# Side-chain swaps in a minibinder for the major tail protein

Our target is the major tail protein, or possibly one domain of it: MANPGPKMLNTANRRLDWVPTIANMKSPTAAELNAGVNLTCRVTVANYQFGITGTNIVTDPSPCDSIEAGAPGMDTLEAGFDMFRFKTTAQDIPWTTFTGKDIPGFLVERIGQVADGEDPADIPYAAADEVAIMDVLTLSPRTLSPATAGYEKFNQSFAPQAFEPRAIVAGP

We start from this minibinder: SLRDWLVERFGKKGEAAFPILAGLILQLRKYPKIPEHYFRMAVENIAEYAGLSEEETKEALEVMMRIYREIKEEAARQ

Predicted complex (target, then binder):
Amino acid sequence: MANPGPKMLNTANRRLDWVPTIANMKSPTAAELNAGVNLTCRVTVANYQFGITGTNIVTDPSPCDSIEAGAPGMDTLEAGFDMFRFKTTAQDIPWTTFTGKDIPGFLVERIGQVADGEDPADIPYAAADEVAIMDVLTLSPRTLSPATAGYEKFNQSFAPQAFEPRAIVAGP
Amino acid sequence: SLRDWLVERFGKKGEAAFPILAGLILQLRKYPKIPEHYFRMAVENIAEYAGLSEEETKEALEVMMRIYREIKEEAARQ
């Protein structure tokens, strides 16, 4: 068997944005995505939750069935992150963005798709990029109690409304 | 219309901003409970992306916040 090539590292390899509006989740425009809030360096990797975590299997066997065959049912989605607090109001973007529950918006994640040596957080979305997009409503932000010395954080979780796991970015 | 005003006032920058601002208005009509400070922040981000200066952003905000208030009032009557 031929070597399939190098595996992709998962460290420093993602971009995460909060985007206020997307007209077509299957084909977002680069303009829509790049007008959002870049969260990549504003969340910690701990408790990073984004995407499908399971799919229910539906069964309804008949008396004629010799086995209990399953069909795919509803997906279980999760979205939530621990976000940093920053010292000045101008820097404290996560806190001023996520001020309460029931705010609609879109979470967008891009994995890789940047040149070697580039920081994914610094590279704008471009046509032909593949992204995952979740239509969400905010839950209430929850200030986290410190367990050990570290940076101040809050948890921002989301109620998923829809998910497009492999959207292709359209230009412009 | 909002598009015509944006293009007349800001040229190419207004043309770039319009589709995103229009989407934001549609989002507000669907979710009238969007807080004012969030809507304002979203407009500022879109304006910055489109290349509007600080002064041009203030002009765009005036128009957009007028639309925001109209939509909120319309929703409150229902």

Nothing here has been assayed; every structure and every effect on binding is a model's prediction.

## Y31N, I34V and A42N

In the variant with binder swaps Y31N, I34V and A42N, predicted recognition of the target is poorer. In the starting design, loop residues Y31 and I34 rest on the target's P104, Y31 also reaches target L137, and A42, in helix 3, meets target P20. The variant cannot be placed with confidence. Smaller or more polar side chains may suit these nonpolar partners badly, but we can't single out one swap.

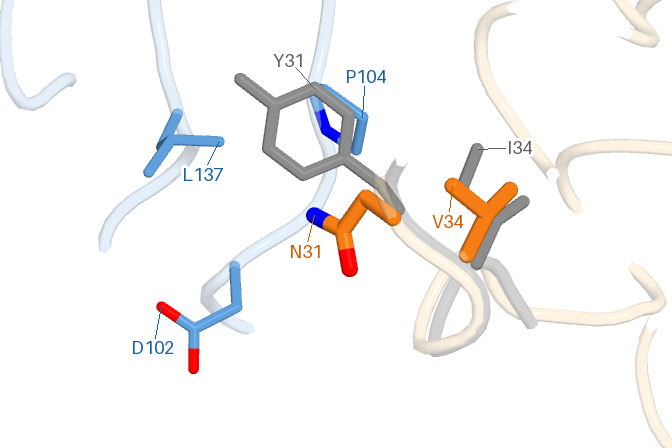
Y31N and I34V, laid onto the earlier design's pose near target D102, P104 and L137, with old side chains gray, new ones orange and target residues blue. The close-ups each come from a single predicted structure, whose polar contacts are dashed; the text goes by what most predictions agree on, which may be fewer bonds.

## Y31K

One would expect the Y31K variant to bind more weakly than the running best, still our starting design. Tyrosine offers a broad ring to the target's P104 and L137, whereas lysine is slender, flexible and charged. No reliable pose emerges, and I infer that this patch prefers the ring.

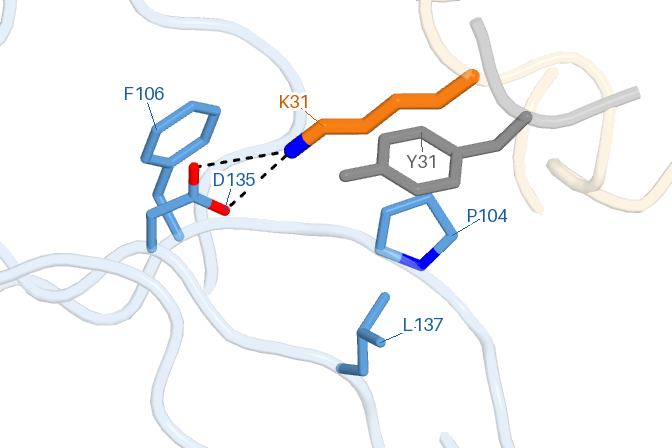
Y31K beside target P104, F106, D135 and L137.

## Y38F

With Y38F present, the binder's hold is predicted to loosen. Y38, in helix 3, hydrogen-bonds to the target's W18 and packs against both W18 and I103. Phenylalanine keeps the ring and drops only the hydroxyl, yet the binder's position becomes uncertain. That suggests the hydrogen bond matters.

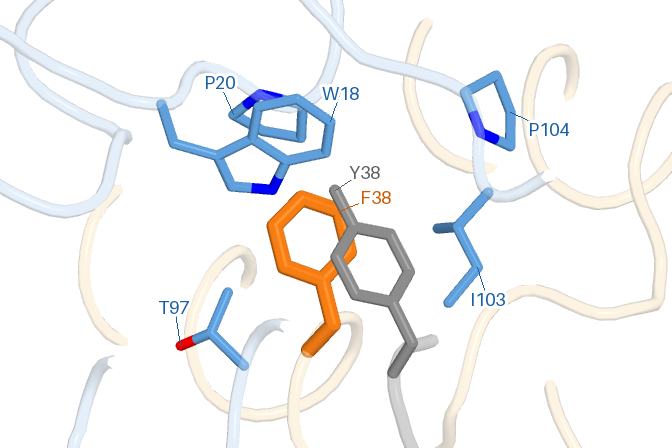
Y38F with target W18, P20, T97, I103 and P104.

## L24W, Q27R and M41P

Relative to the running best, L24W, Q27R and M41P together make the modelled interaction weaker. In helix 2, L24 only grazes target P20 and T21, and Q27 brushes P20 and P104 through F106. M41, in helix 3, lies against target T97. The variant finds no convincing pose. Proline could disrupt the helix, or the larger side chains could crowd the interface; this step can't tell us which.

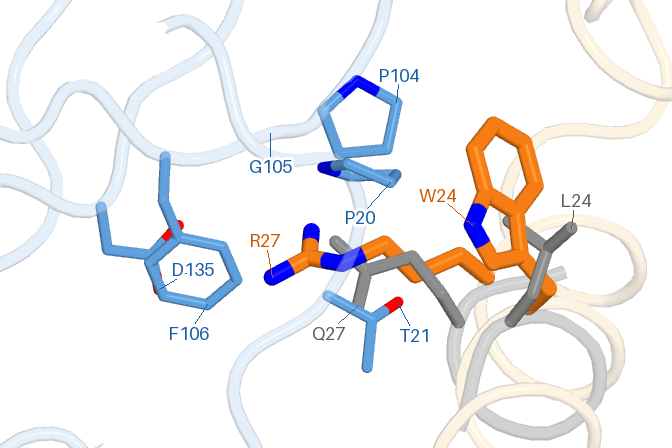
Q27R and L24W near target P20, T21, P104, G105, F106 and D135.

## A42D

The A42D variant's computed grip on the target is looser than before. Alanine's methyl group sits against the target's P20, and with aspartate we have no trustworthy pose. Pressing a charge against a proline ring probably costs it water without supplying a partner.

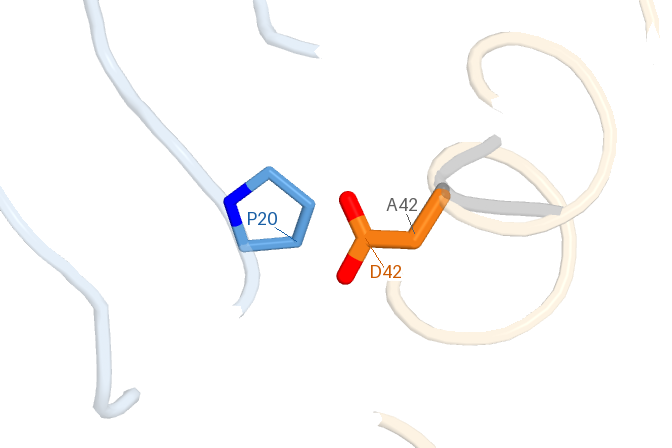
A42D opposite target P20.

## N45L

Let's talk about N45L. It is predicted to help binding a great deal. Asparagine, here in helix 3, hardly reaches the target's A35 and V37, while leucine settles against G36 and V37. A nonpolar side chain seems well matched to this small, nonpolar stretch of loop. We carry N45L forward as the running best.

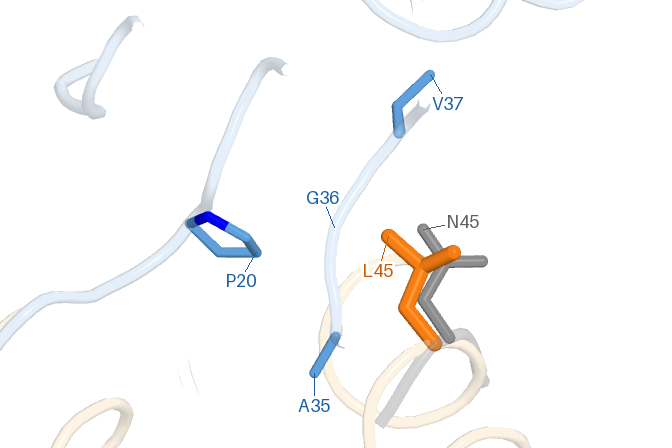
N45L with target P20, A35, G36 and V37.

## P35A

In the P35A variant, modelled recognition of the target is much poorer. The binder's P35 sits in the loop before helix 3 and leans on target I103. With alanine, the pose is in doubt. Proline provides both a nonpolar ring and a constrained backbone, and losing either could be responsible.

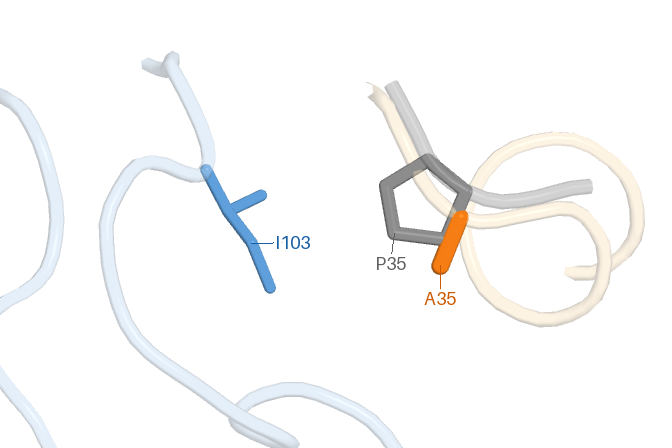
P35A next to target I103.

## P35Y, A42L and Y49W

One would expect the variant with P35Y, A42L and Y49W to bind far more weakly than the running best. The original residues meet the target at I103, at P20 and, for Y49 in helix 3, at A31, N34 and A35. Every replacement is bigger, and no dependable pose results. Crowding is plausible, though losing the proline might be enough by itself.

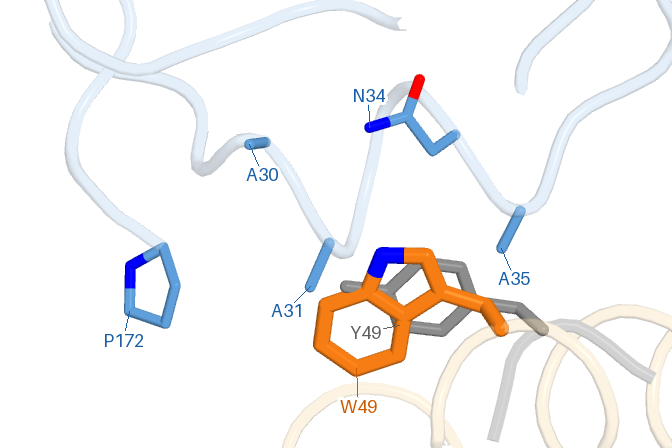
Y49W near target A30, A31, N34, A35 and P172.

## I34L, P35M and Y49R

With I34L, P35M and Y49R present, the hold is expected to loosen greatly. The first two swaps reshape the loop that covers target P104 and I103, and the third brings a charge toward target A31, N34 and A35. The arrangement of the complex becomes unclear. Notice that P35 is replaced again, although we can't separate its effect from the others.

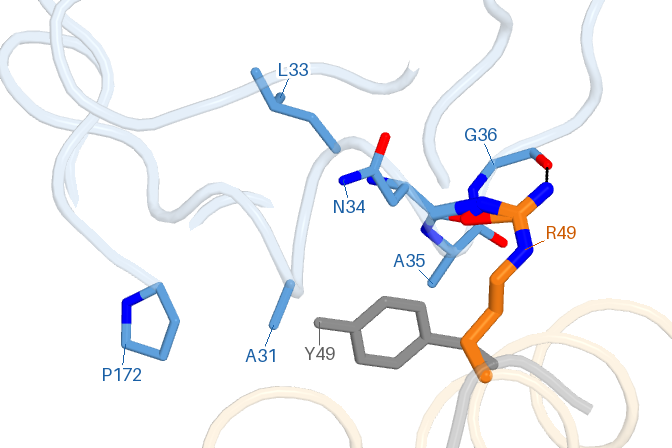
Y49R near target A31, L33, N34, A35, G36 and P172.

## L45R

Relative to the running best, L45R makes the predicted interaction weaker. Leucine covers the target's G36 and V37; arginine keeps V37 but gives up G36. Its long stem can supply some nonpolar contact, yet it apparently fits less well than a compact, uncharged branch.

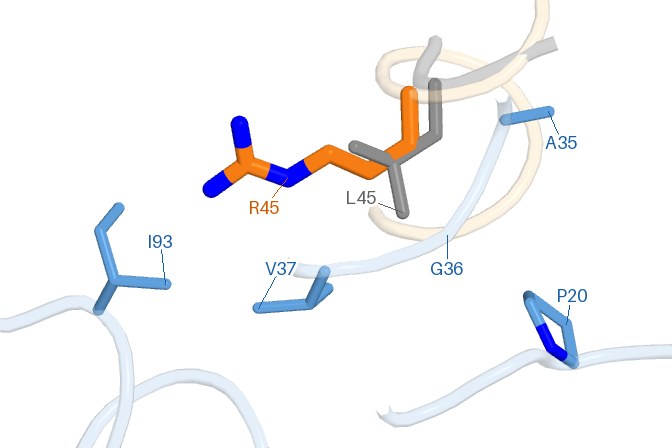
L45R with target P20, A35, G36, V37 and I93.

## L45A

The L45A variant's modelled grip is far looser than before, and we can no longer say how it sits on the target. Alanine is nonpolar too, but probably too short to reach the target's G36 and V37. So position 45 seems to need size as well as nonpolar character.

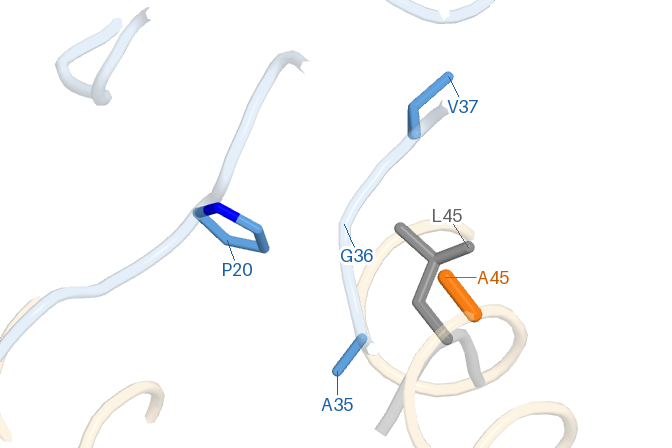
L45A with target P20, A35, G36 and V37.

## Y31E

Let's talk about Y31E. It is predicted to hurt binding badly. Glutamate replaces the ring lying on target P104 and L137, and the model settles on no firm pose. Both charges have now fared poorly here, which points to a need for nonpolar surface.

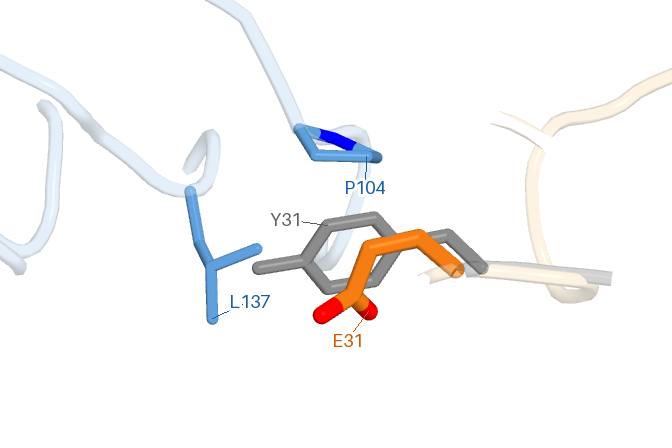
Y31E beside target P104 and L137.

## Y49I

In the Y49I variant, computed recognition of the target is better. Isoleucine meets the same target residues as tyrosine: A31, N34 and A35. The differences lie nearby, where the binder's I20 gains target E32, and L45 trades target V37 for A35. Perhaps the smaller side chain lets the helices settle a little differently. Y49I joins N45L in the running best.

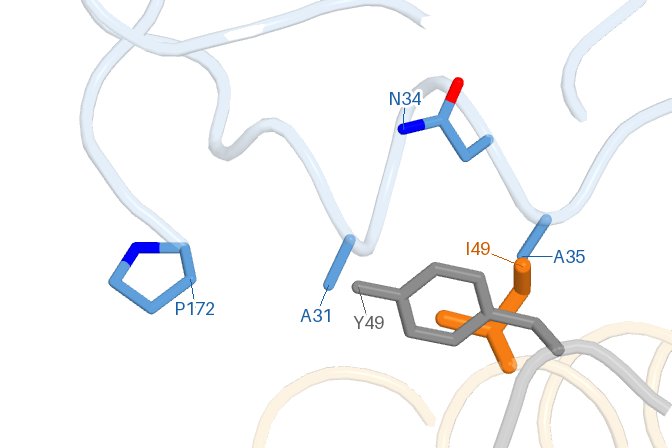
Y49I with target A31, N34, A35 and P172.

## I20L

One would expect the I20L variant to bind much more weakly than the running best. Yet at this spot in helix 2, both isoleucine and leucine rest on the target's A31 and E32. The side chains differ only in their branching, and the contacts don't explain the drop.

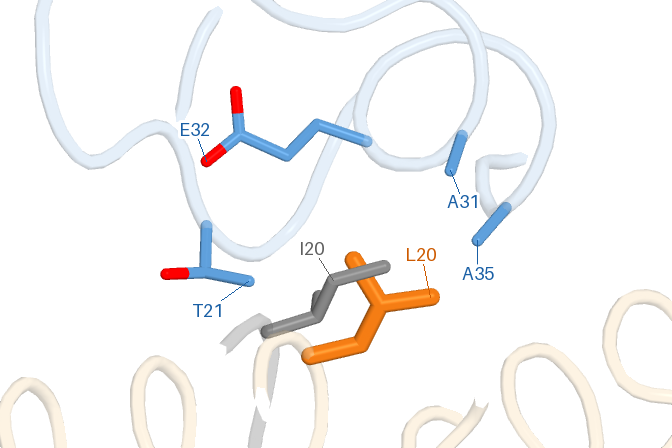
I20L with target T21, A31, E32 and A35.

## L24V

With L24V present, the binder's hold is predicted to loosen sharply. Leucine only skims the target's T21, but with valine the pose becomes unreliable. So slight a contact hardly accounts for that. Valine is shorter and less comfortable in a helix, so the cost may lie in the binder's own fold.

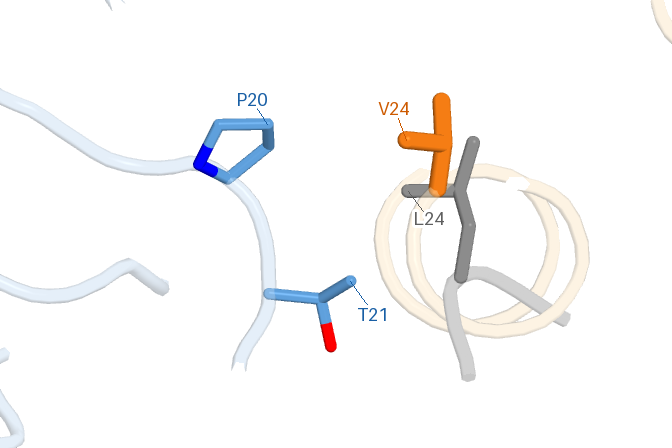
L24V near target P20 and T21.

## I20L, L26N and I49Y

Relative to the running best, I20L, L26N and I49Y together make the modelled interaction stronger. Position 20 still meets target A31 and E32, and position 49 still meets A31, N34 and A35. Position 26, in helix 2, has no lasting contact with the target before or after. Elsewhere, L45 returns from target A35 to V37, and Q27 stops packing against target P104.

Remember that I20L alone was predicted to hurt badly, and that I49Y undoes an earlier gain. The swaps may depend on one another, or L26N may act indirectly; the contacts don't settle it. All three go into the running best.

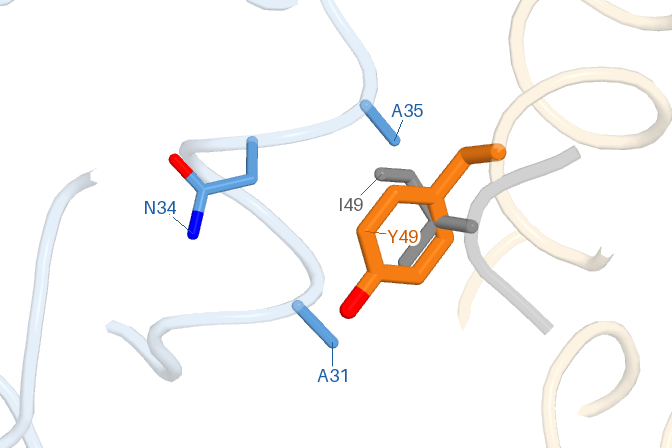
I49Y with target A31, N34 and A35.

## Y49F

The Y49F variant's predicted grip is about as tight as before. Phenylalanine covers the target's A31, N34 and A35 just as tyrosine does. The hydroxyl therefore looks dispensable here, unlike that of Y38, which has a hydrogen-bond partner. The running best keeps tyrosine.

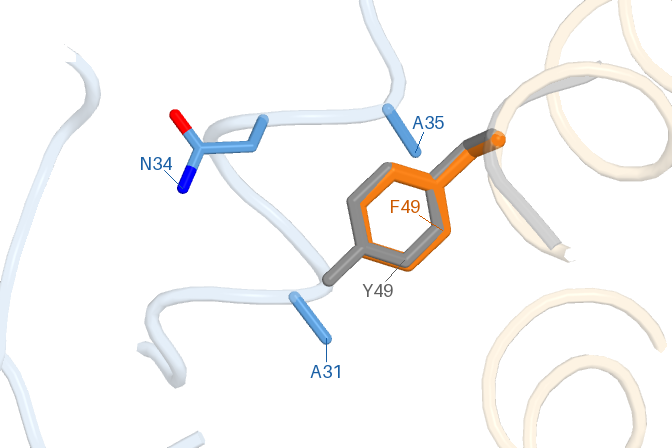
Y49F with target A31, N34 and A35.

## The design and what the target asks of it

The overall best differs from the start by I20L, L26N and N45L. It has a confidently modelled interface and is predicted to bind far better.

Here is its sequence: SLRDWLVERFGKKGEAAFPLLAGLINQLRKYPKIPEHYFRMAVELIAEYAGLSEEETKEALEVMMRIYREIKEEAARQ

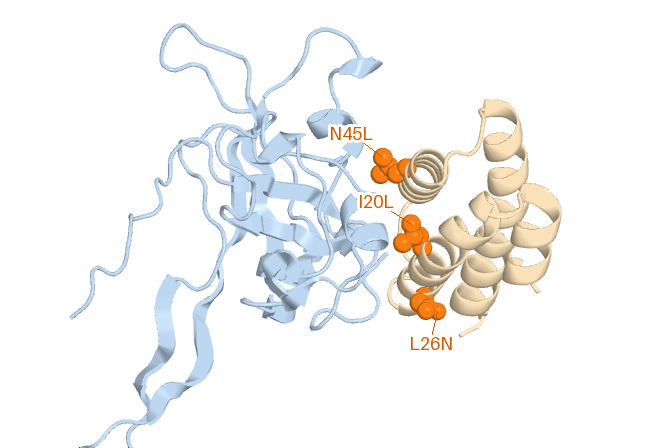
The whole final complex, with the target pale blue, the binder pale orange and side chains that differ from the start as orange spheres.

So what does this target want? The predictions favor mostly nonpolar packing, with a few well-placed hydrogen bonds. In the binder's loop, they favor the Y31 ring over target P104 and L137, I34 on P104, and P35 against I103.

Along helix 3, they favor tyrosine at 38, with its hydroxyl bonding to target W18, and alanine at 42 against target P20. The clearest gain comes from leucine at 45, on target G36 and V37. Position 49 accepts tyrosine, phenylalanine or isoleucine against target A31, N34 and A35, with the preference apparently depending on the rest of the binder. H37 hydrogen-bonds to target T99 and M41 rests on T97, though neither was tested alone.

In helix 2, G23 makes a backbone hydrogen bond to target T21, and Q27 bonds to the backbone of target P20. Position 20 carries a branched nonpolar side chain against target A31 and E32, but leucine there is favored only in the company of L26N and Y49.

Finally, the predictions argue against charges at binder positions 31 and 45, aspartate at 42, removing the Y38 hydroxyl, replacing P35, and shortening L24 or L45.